# Reading a nanobody interface, mutant by mutant

The surface this nanobody covers is mostly helical, mixing greasy side chains with polar and charged ones. It belongs to a DNA-binding protein from Acinetobacter, possibly a single domain of it. Every structure and binding verdict here is computed, and none is measured.

Target: MSACLIKVSEFIKRVYGEHEATPPTRQTIVRQCRLGLIPAEQKGKLWYIKWNIYQKQTGDDLVDKVLGS

Starting nanobody: QVQLQESGGGLEQAGDSLRLSCAASGLTFGISVTGWFRQAPGKEREFVAYISWSGSNTYYTNSVKGRFTISRDNAKNTVYLQMNSLKPEDTAVYYCARLDIIYTPDSPIRSLYWGQGTQVTVSS

This is the structural model for those sequences.
Amino acid sequence: MSACLIKVSEFIKRVYGEHEATPPTRQTIVRQCRLGLIPAEQKGKLWYIKWNIYQKQTGDDLVDKVLGS
Amino acid sequence: QVQLQESGGGLEQAGDSLRLSCAASGLTFGISVTGWFRQAPGKEREFVAYISWSGSNTYYTNSVKGRFTISRDNAKNTVYLQMNSLKPEDTAVYYCARLDIIYTPDSPIRSLYWGQGTQVTVSS
């Protein structure tokens, strides 16, 4: 499955958008990518999130938590 | 603290349609993914469908593909399950569940919420 790579700024925009919630900083998200907590890859000095993989992982996580409990 | 309330269940005949709603109340921050699950009497709970917070990623169990559609209305903080071409085997209590993920400078916080359920009964 080919990953759809998006910039950290685009990830924050898609997830938190223009809703009233205060989004995490770019540095927070980069840290999560660097720690392997968000599926991502680094291209040069910039981090890119594997958007399709991320969405599937969070959906699968929901299913696992509900049915595996 | 988020609370979920399902509604829209009822008694239908085979071939009919029904729309379930899962309304969330409380402050919602971060990512939310919401899904529908169901449990028939004497059976284990099973997955029906989930939808990402953006609505662009949906997934269905095989037995409902083409008949059920999951959608969301972010302005109302509500997720819907449109159930068409109902069958007797769709009879169950339907539950919505929601996973919130909040990113902090430390580890992400994950919180799971359940609704109380709504009964769907389909007679032949």

Numbering runs sequentially along each chain, with no antibody scheme. Mutations are always in the binder, and each mutant is built from and compared with the running best.

## 1. Positions 35 and 53

Would G to S at position 35, with W to F at position 53, strengthen the binder's grip?

Prediction: No, it weakens it. Originally, G35 in CDR1 grazes target L62, and W53 in CDR2 rests against target V15 and W51. The mutant cannot be placed reliably, so the cause stays unclear.

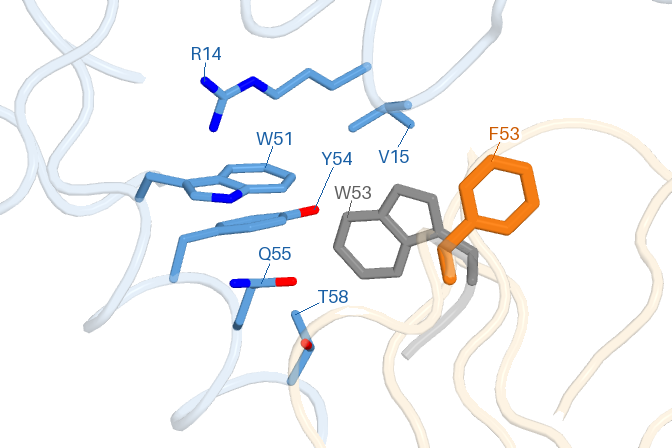
W to F at position 53 near target V15 and W51, with the old side chain gray, the new one orange and target residues blue. Throughout, dashed lines are the polar contacts of just the one model drawn; the discussion ignores those that don't recur across predictions.

## 2. Positions 50, 103 and 112

Do Y to N at position 50, Y to F at 103 and L to E at 112 make a better or worse binder?

Prediction: A far worse one, with no dependable pose. Y50 had covered target G59 and V63, Y103 had hydrogen-bonded to target Y54, and L112 had leaned on target K65 and V66. Losing nonpolar cover and a hydroxyl could both hurt.

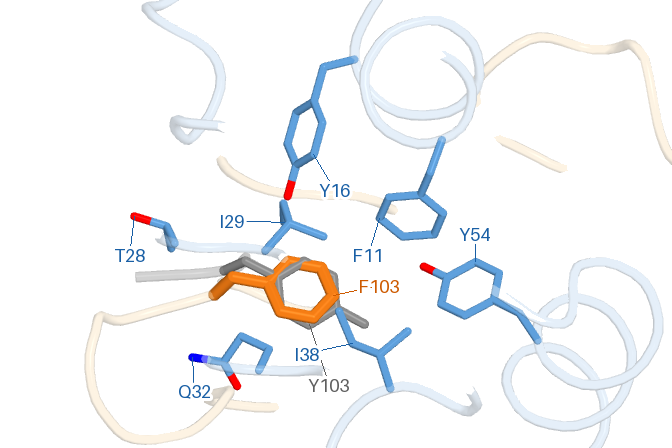
Y to F at position 103, with target I29, Q32, I38 and Y54.

## 3. Position 57

Which way does affinity move with N to F at position 57?

Prediction: Upward. In CDR2, N57 lies against target Q55, while F57 also reaches target K56, probably covering the carbon stretches of both side chains. Binder Y50 gains a hydrogen bond to that lysine's backbone. This becomes the running best.

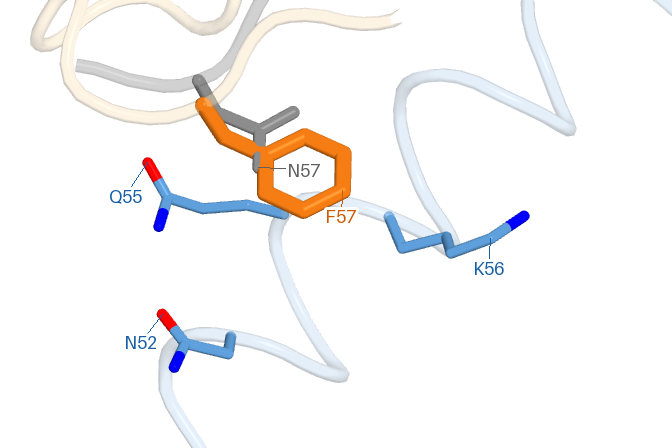
N to F at position 57, with target Q55 and K56.

## 4. Position 106

Would D to T at position 106 tighten the grip?

Prediction: No, binding stays roughly level. Either CDR3 residue bonds to target Q32 through its backbone, which may explain the tolerance. Binder S52 and S54 lose contacts with target Q55, and the mutation is not kept.

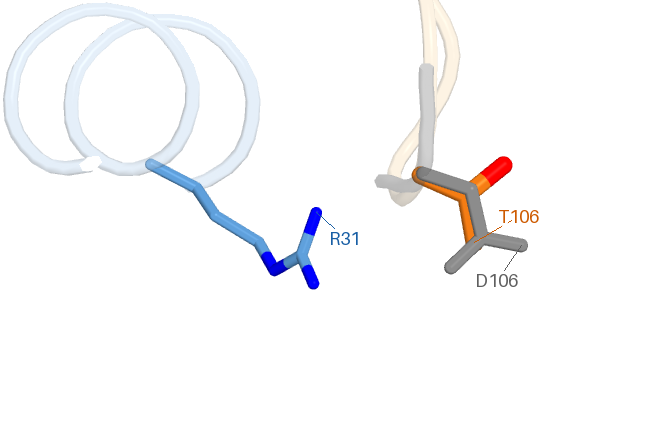
D to T at position 106, with target R31.

## 5. Positions 33, 50 and 106

Is the binder better or worse with V to N at position 33, Y to W at 50 and D to Y at 106?

Prediction: Far worse, and its placement is uncertain. V33 had met target G59 and L62, Y50 had bonded to target K56 and D60, and D106 to target Q32. Polarity at 33 or bulk at 50 may fit poorly, but neither is tested alone.

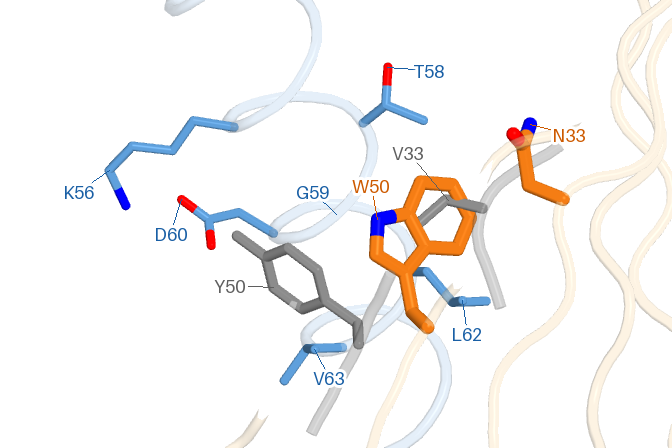
Y to W at position 50 and V to N at 33, with target G59, D60, L62 and V63.

## 6. Position 29

Where does F to N at position 29 take affinity?

Prediction: Nowhere much. F29 in CDR1 rests on target A21, which N29 only brushes, so this contact seems to matter little here. F29 stays.

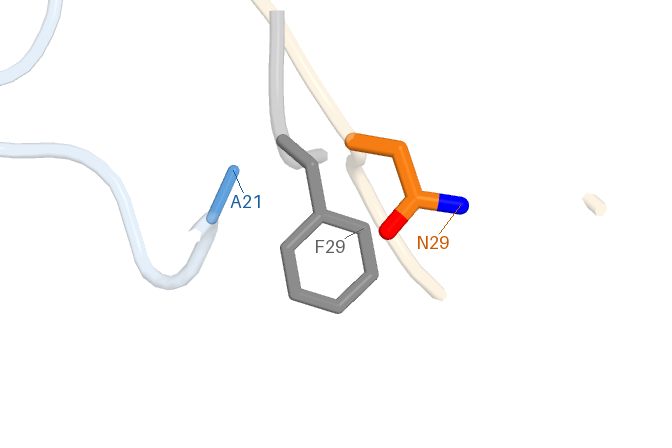
F to N at position 29, with target A21.

## 7. Position 56

Would S to T at position 56 strengthen binding?

Prediction: No, it stays about the same. Both residues carry a hydroxyl and hydrogen-bond to target Q55, although binder S52 and S54 lose contacts there. S56 stays.

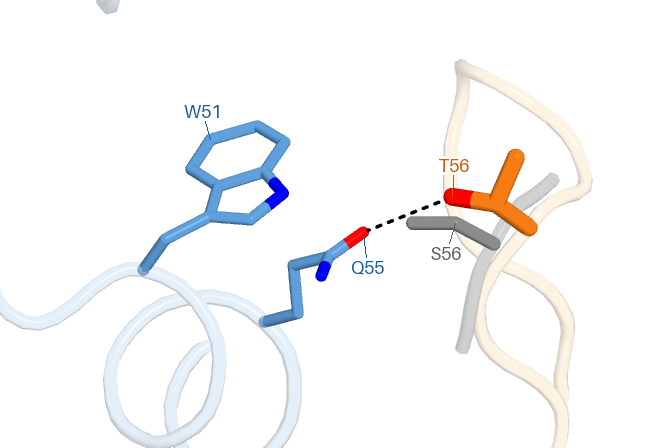
S to T at position 56, with target W51 and Q55.

## 8. Positions 97 and 105

Do A to T at position 97 and P to Q at 105 improve or worsen the binder?

Prediction: Neither; it stays comparable. T97 meets target V66 more fully than alanine does, and Q105 keeps proline's backbone bond to target R31. Neither CDR3 mutation is carried forward.

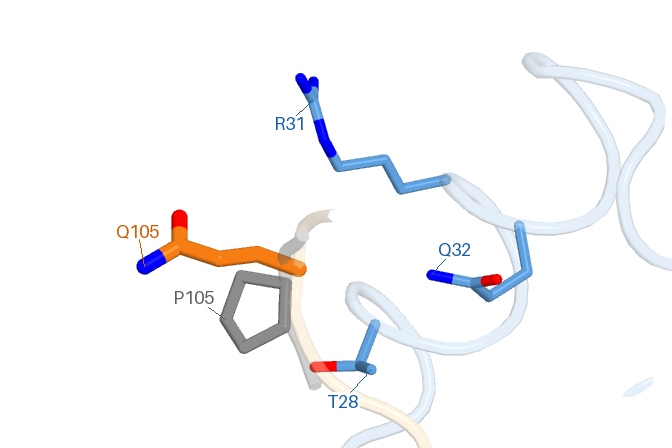
P to Q at position 105, with target T28, R31 and Q32.

## 9. Positions 50, 56 and 57

Which way does affinity go with Y to M at position 50, S to E at 56 and F to L at 57?

Prediction: Downward. M50 keeps target G59 but loses V63 and the hydrogen bonds to K56 and D60. E56 drops the bond to target Q55, and L57 no longer reaches target K56. The loosening across CDR2 probably adds up.

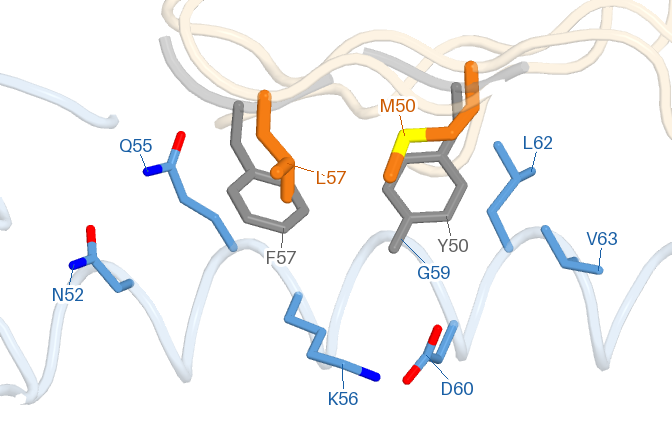
Y to M at position 50 and F to L at 57, with target Q55, K56, G59, D60 and V63.

## 10. Positions 31, 106 and 107

Would I to Y at position 31, D to T at 106 and S to R at 107 firm up the grip?

Prediction: Yes, binding strengthens. I31 in CDR1 touches target F11, V15 and Y54; Y31 gives up F11 but adds W51 and a hydrogen bond to T58. T106 loses the backbone bond to target Q32, position 107 has no lasting contact either way, and binder P108 gains target L37. The tyrosine is a plausible contributor, though not isolated. All three mutations enter the running best.

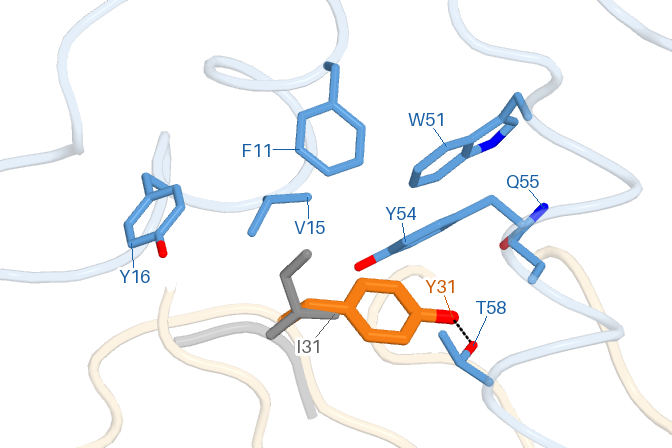
I to Y at position 31, with target V15, W51, Y54 and T58.

## 11. Positions 31 and 103

Is the binder better or worse with Y to I at position 31 and Y to K at 103?

Prediction: Far worse. I31 loses target W51 and T58. K103 leaves tyrosine's site among target P24, I29, Q32, I38 and Y54 for V15, Y16 and E20, and binder P108 loses its contacts. That largely nonpolar site may reject a charge.

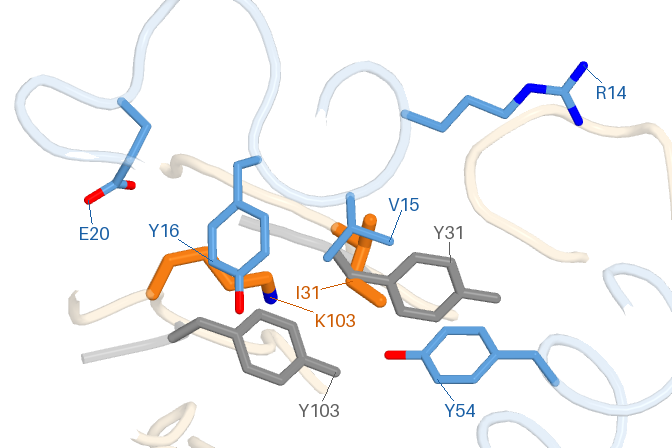
Y to K at position 103 and Y to I at 31, with target V15, Y16, E20 and Y54, and the old binder laid onto the new pose.

## 12. Positions 57 and 103

How does affinity move with F to N at position 57 and Y to F at 103?

Prediction: Downward. N57 loses target K56, undoing an earlier gain. F103 stays in place but forfeits hydrogen bonds to target Y16 and Y54, and binder Y31 and Y50 lose theirs too. The reversal at 57 could be explanation enough.

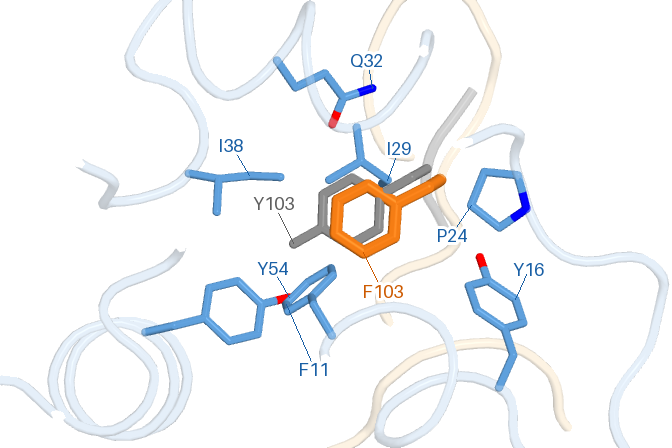
Y to F at position 103, with target Y16, I29, Q32 and Y54.

## 13. Positions 31, 56 and 57

Would Y to F at position 31, S to A at 56 and F to Y at 57 strengthen the hold?

Prediction: No, it weakens. F31 retains only target V15, and A56 has no hydroxyl for target Q55. Y57 keeps phenylalanine's contacts, so suspicion falls on the other mutations, despite new CDR3 contacts with target Y16.

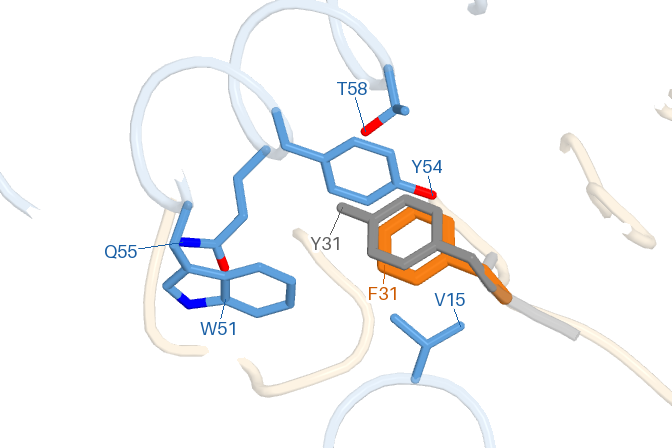
Y to F at position 31, with target V15, W51, Y54 and T58.

## 14. Positions 103 and 110

Do Y to N at position 103 and R to P at 110 give a better or worse binder?

Prediction: A better one. N103 gives up target F11, I38 and Y54 but stays beside P24 and I29, and its amide bonds to Y16 and Q32. P110 keeps target K65 while losing arginine's salt bridge to D61. Binder F29 gains target Y16 and H19, and Y31 adds target Q55 while losing its bond to T58. New hydrogen bonds or a stiffer CDR3 could be responsible. Both mutations join the running best.

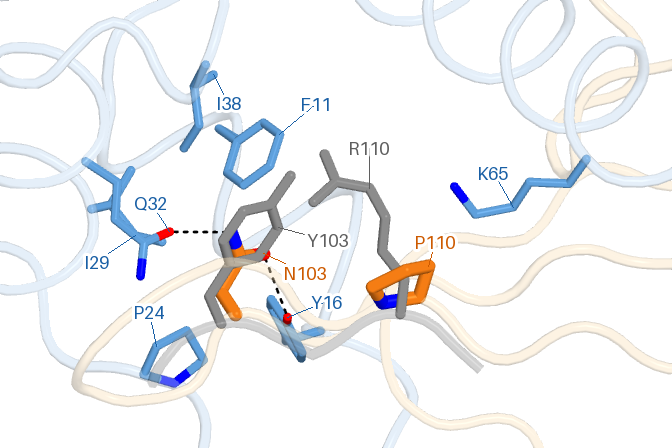
Y to N at position 103 and R to P at 110, with target Y16, I29, Q32 and K65.

## 15. Positions 101 and 105

Where does affinity head with I to L at position 101 and P to Y at 105?

Prediction: Sharply downward. L101 meets target T58 more fully, but Y105 loses proline's backbone bond to target R31. Binder N103 loses target I29 and its backbone bond to Y16, hinting that CDR3 shifts. Glutamine was tolerated at 105 earlier, so proline itself may not be essential.

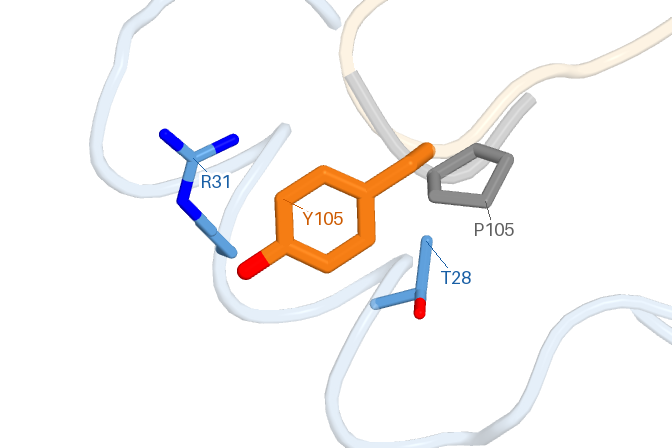
P to Y at position 105, with target T28 and R31.

## 16. Positions 29, 31 and 104

Would F to S at position 29, Y to T at 31 and T to D at 104 improve the grip?

Prediction: No, it weakens greatly. S29 only skims target H19, where F29 also covered Y16 and A21. T31 trades broad ring contact for a bond to target V15's backbone, and D104's backbone bond switches from target Q32 to Y16. Small polar residues probably cannot replace the CDR1 rings.

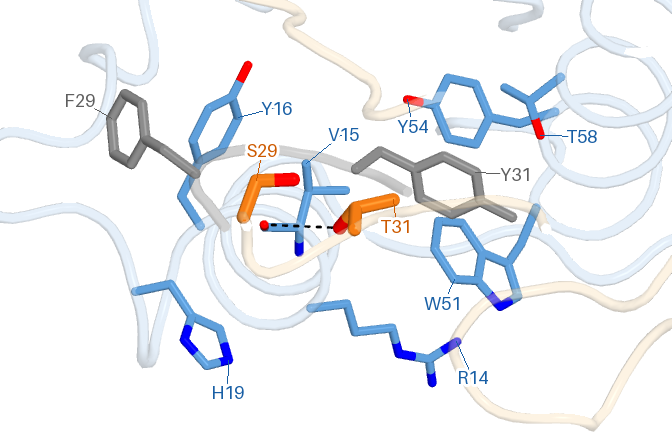
Y to T at position 31 and F to S at 29, with target V15, Y16, H19, W51 and Y54.

## What this target wants

The overall best is mutant 14, predicted to bind far better than the start, with a confidently modelled interface. It carries Y31, F57, N103, T106, R107 and P110.

Final nanobody: QVQLQESGGGLEQAGDSLRLSCAASGLTFGYSVTGWFRQAPGKEREFVAYISWSGSFTYYTNSVKGRFTISRDNAKNTVYLQMNSLKPEDTAVYYCARLDIINTPTRPIPSLYWGQGTQVTVSS

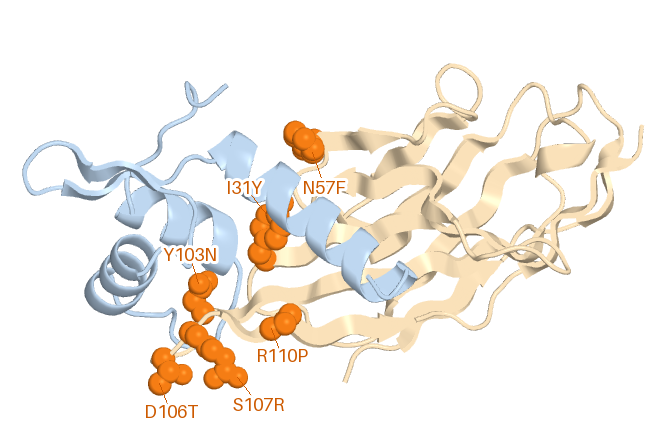
The final complex, with the target pale blue, the binder pale orange and changed side chains as orange spheres.

The predictions favor rings along the target helix running from W51 to G59: binder Y31 against W51 and Y54, F57 across Q55 and K56, and Y50 over G59. Only F57's benefit is isolated. A small hydroxyl-bearing residue at binder position 56 suits target Q55.

Binder V33, F37, F47, L99 and W114 cover the greasy patch of target L62, V63, V66 and L67, and probably should stay nonpolar, though most go untested. In CDR3, the predictions favor a neutral hydrogen-bonding side chain at 103, particularly asparagine paired with P110, plus backbone bonds to target R31 and Q32.

They lean against lysine at 103, tyrosine at 105, and replacing Y31 or Y50, although each warning comes from combined mutations.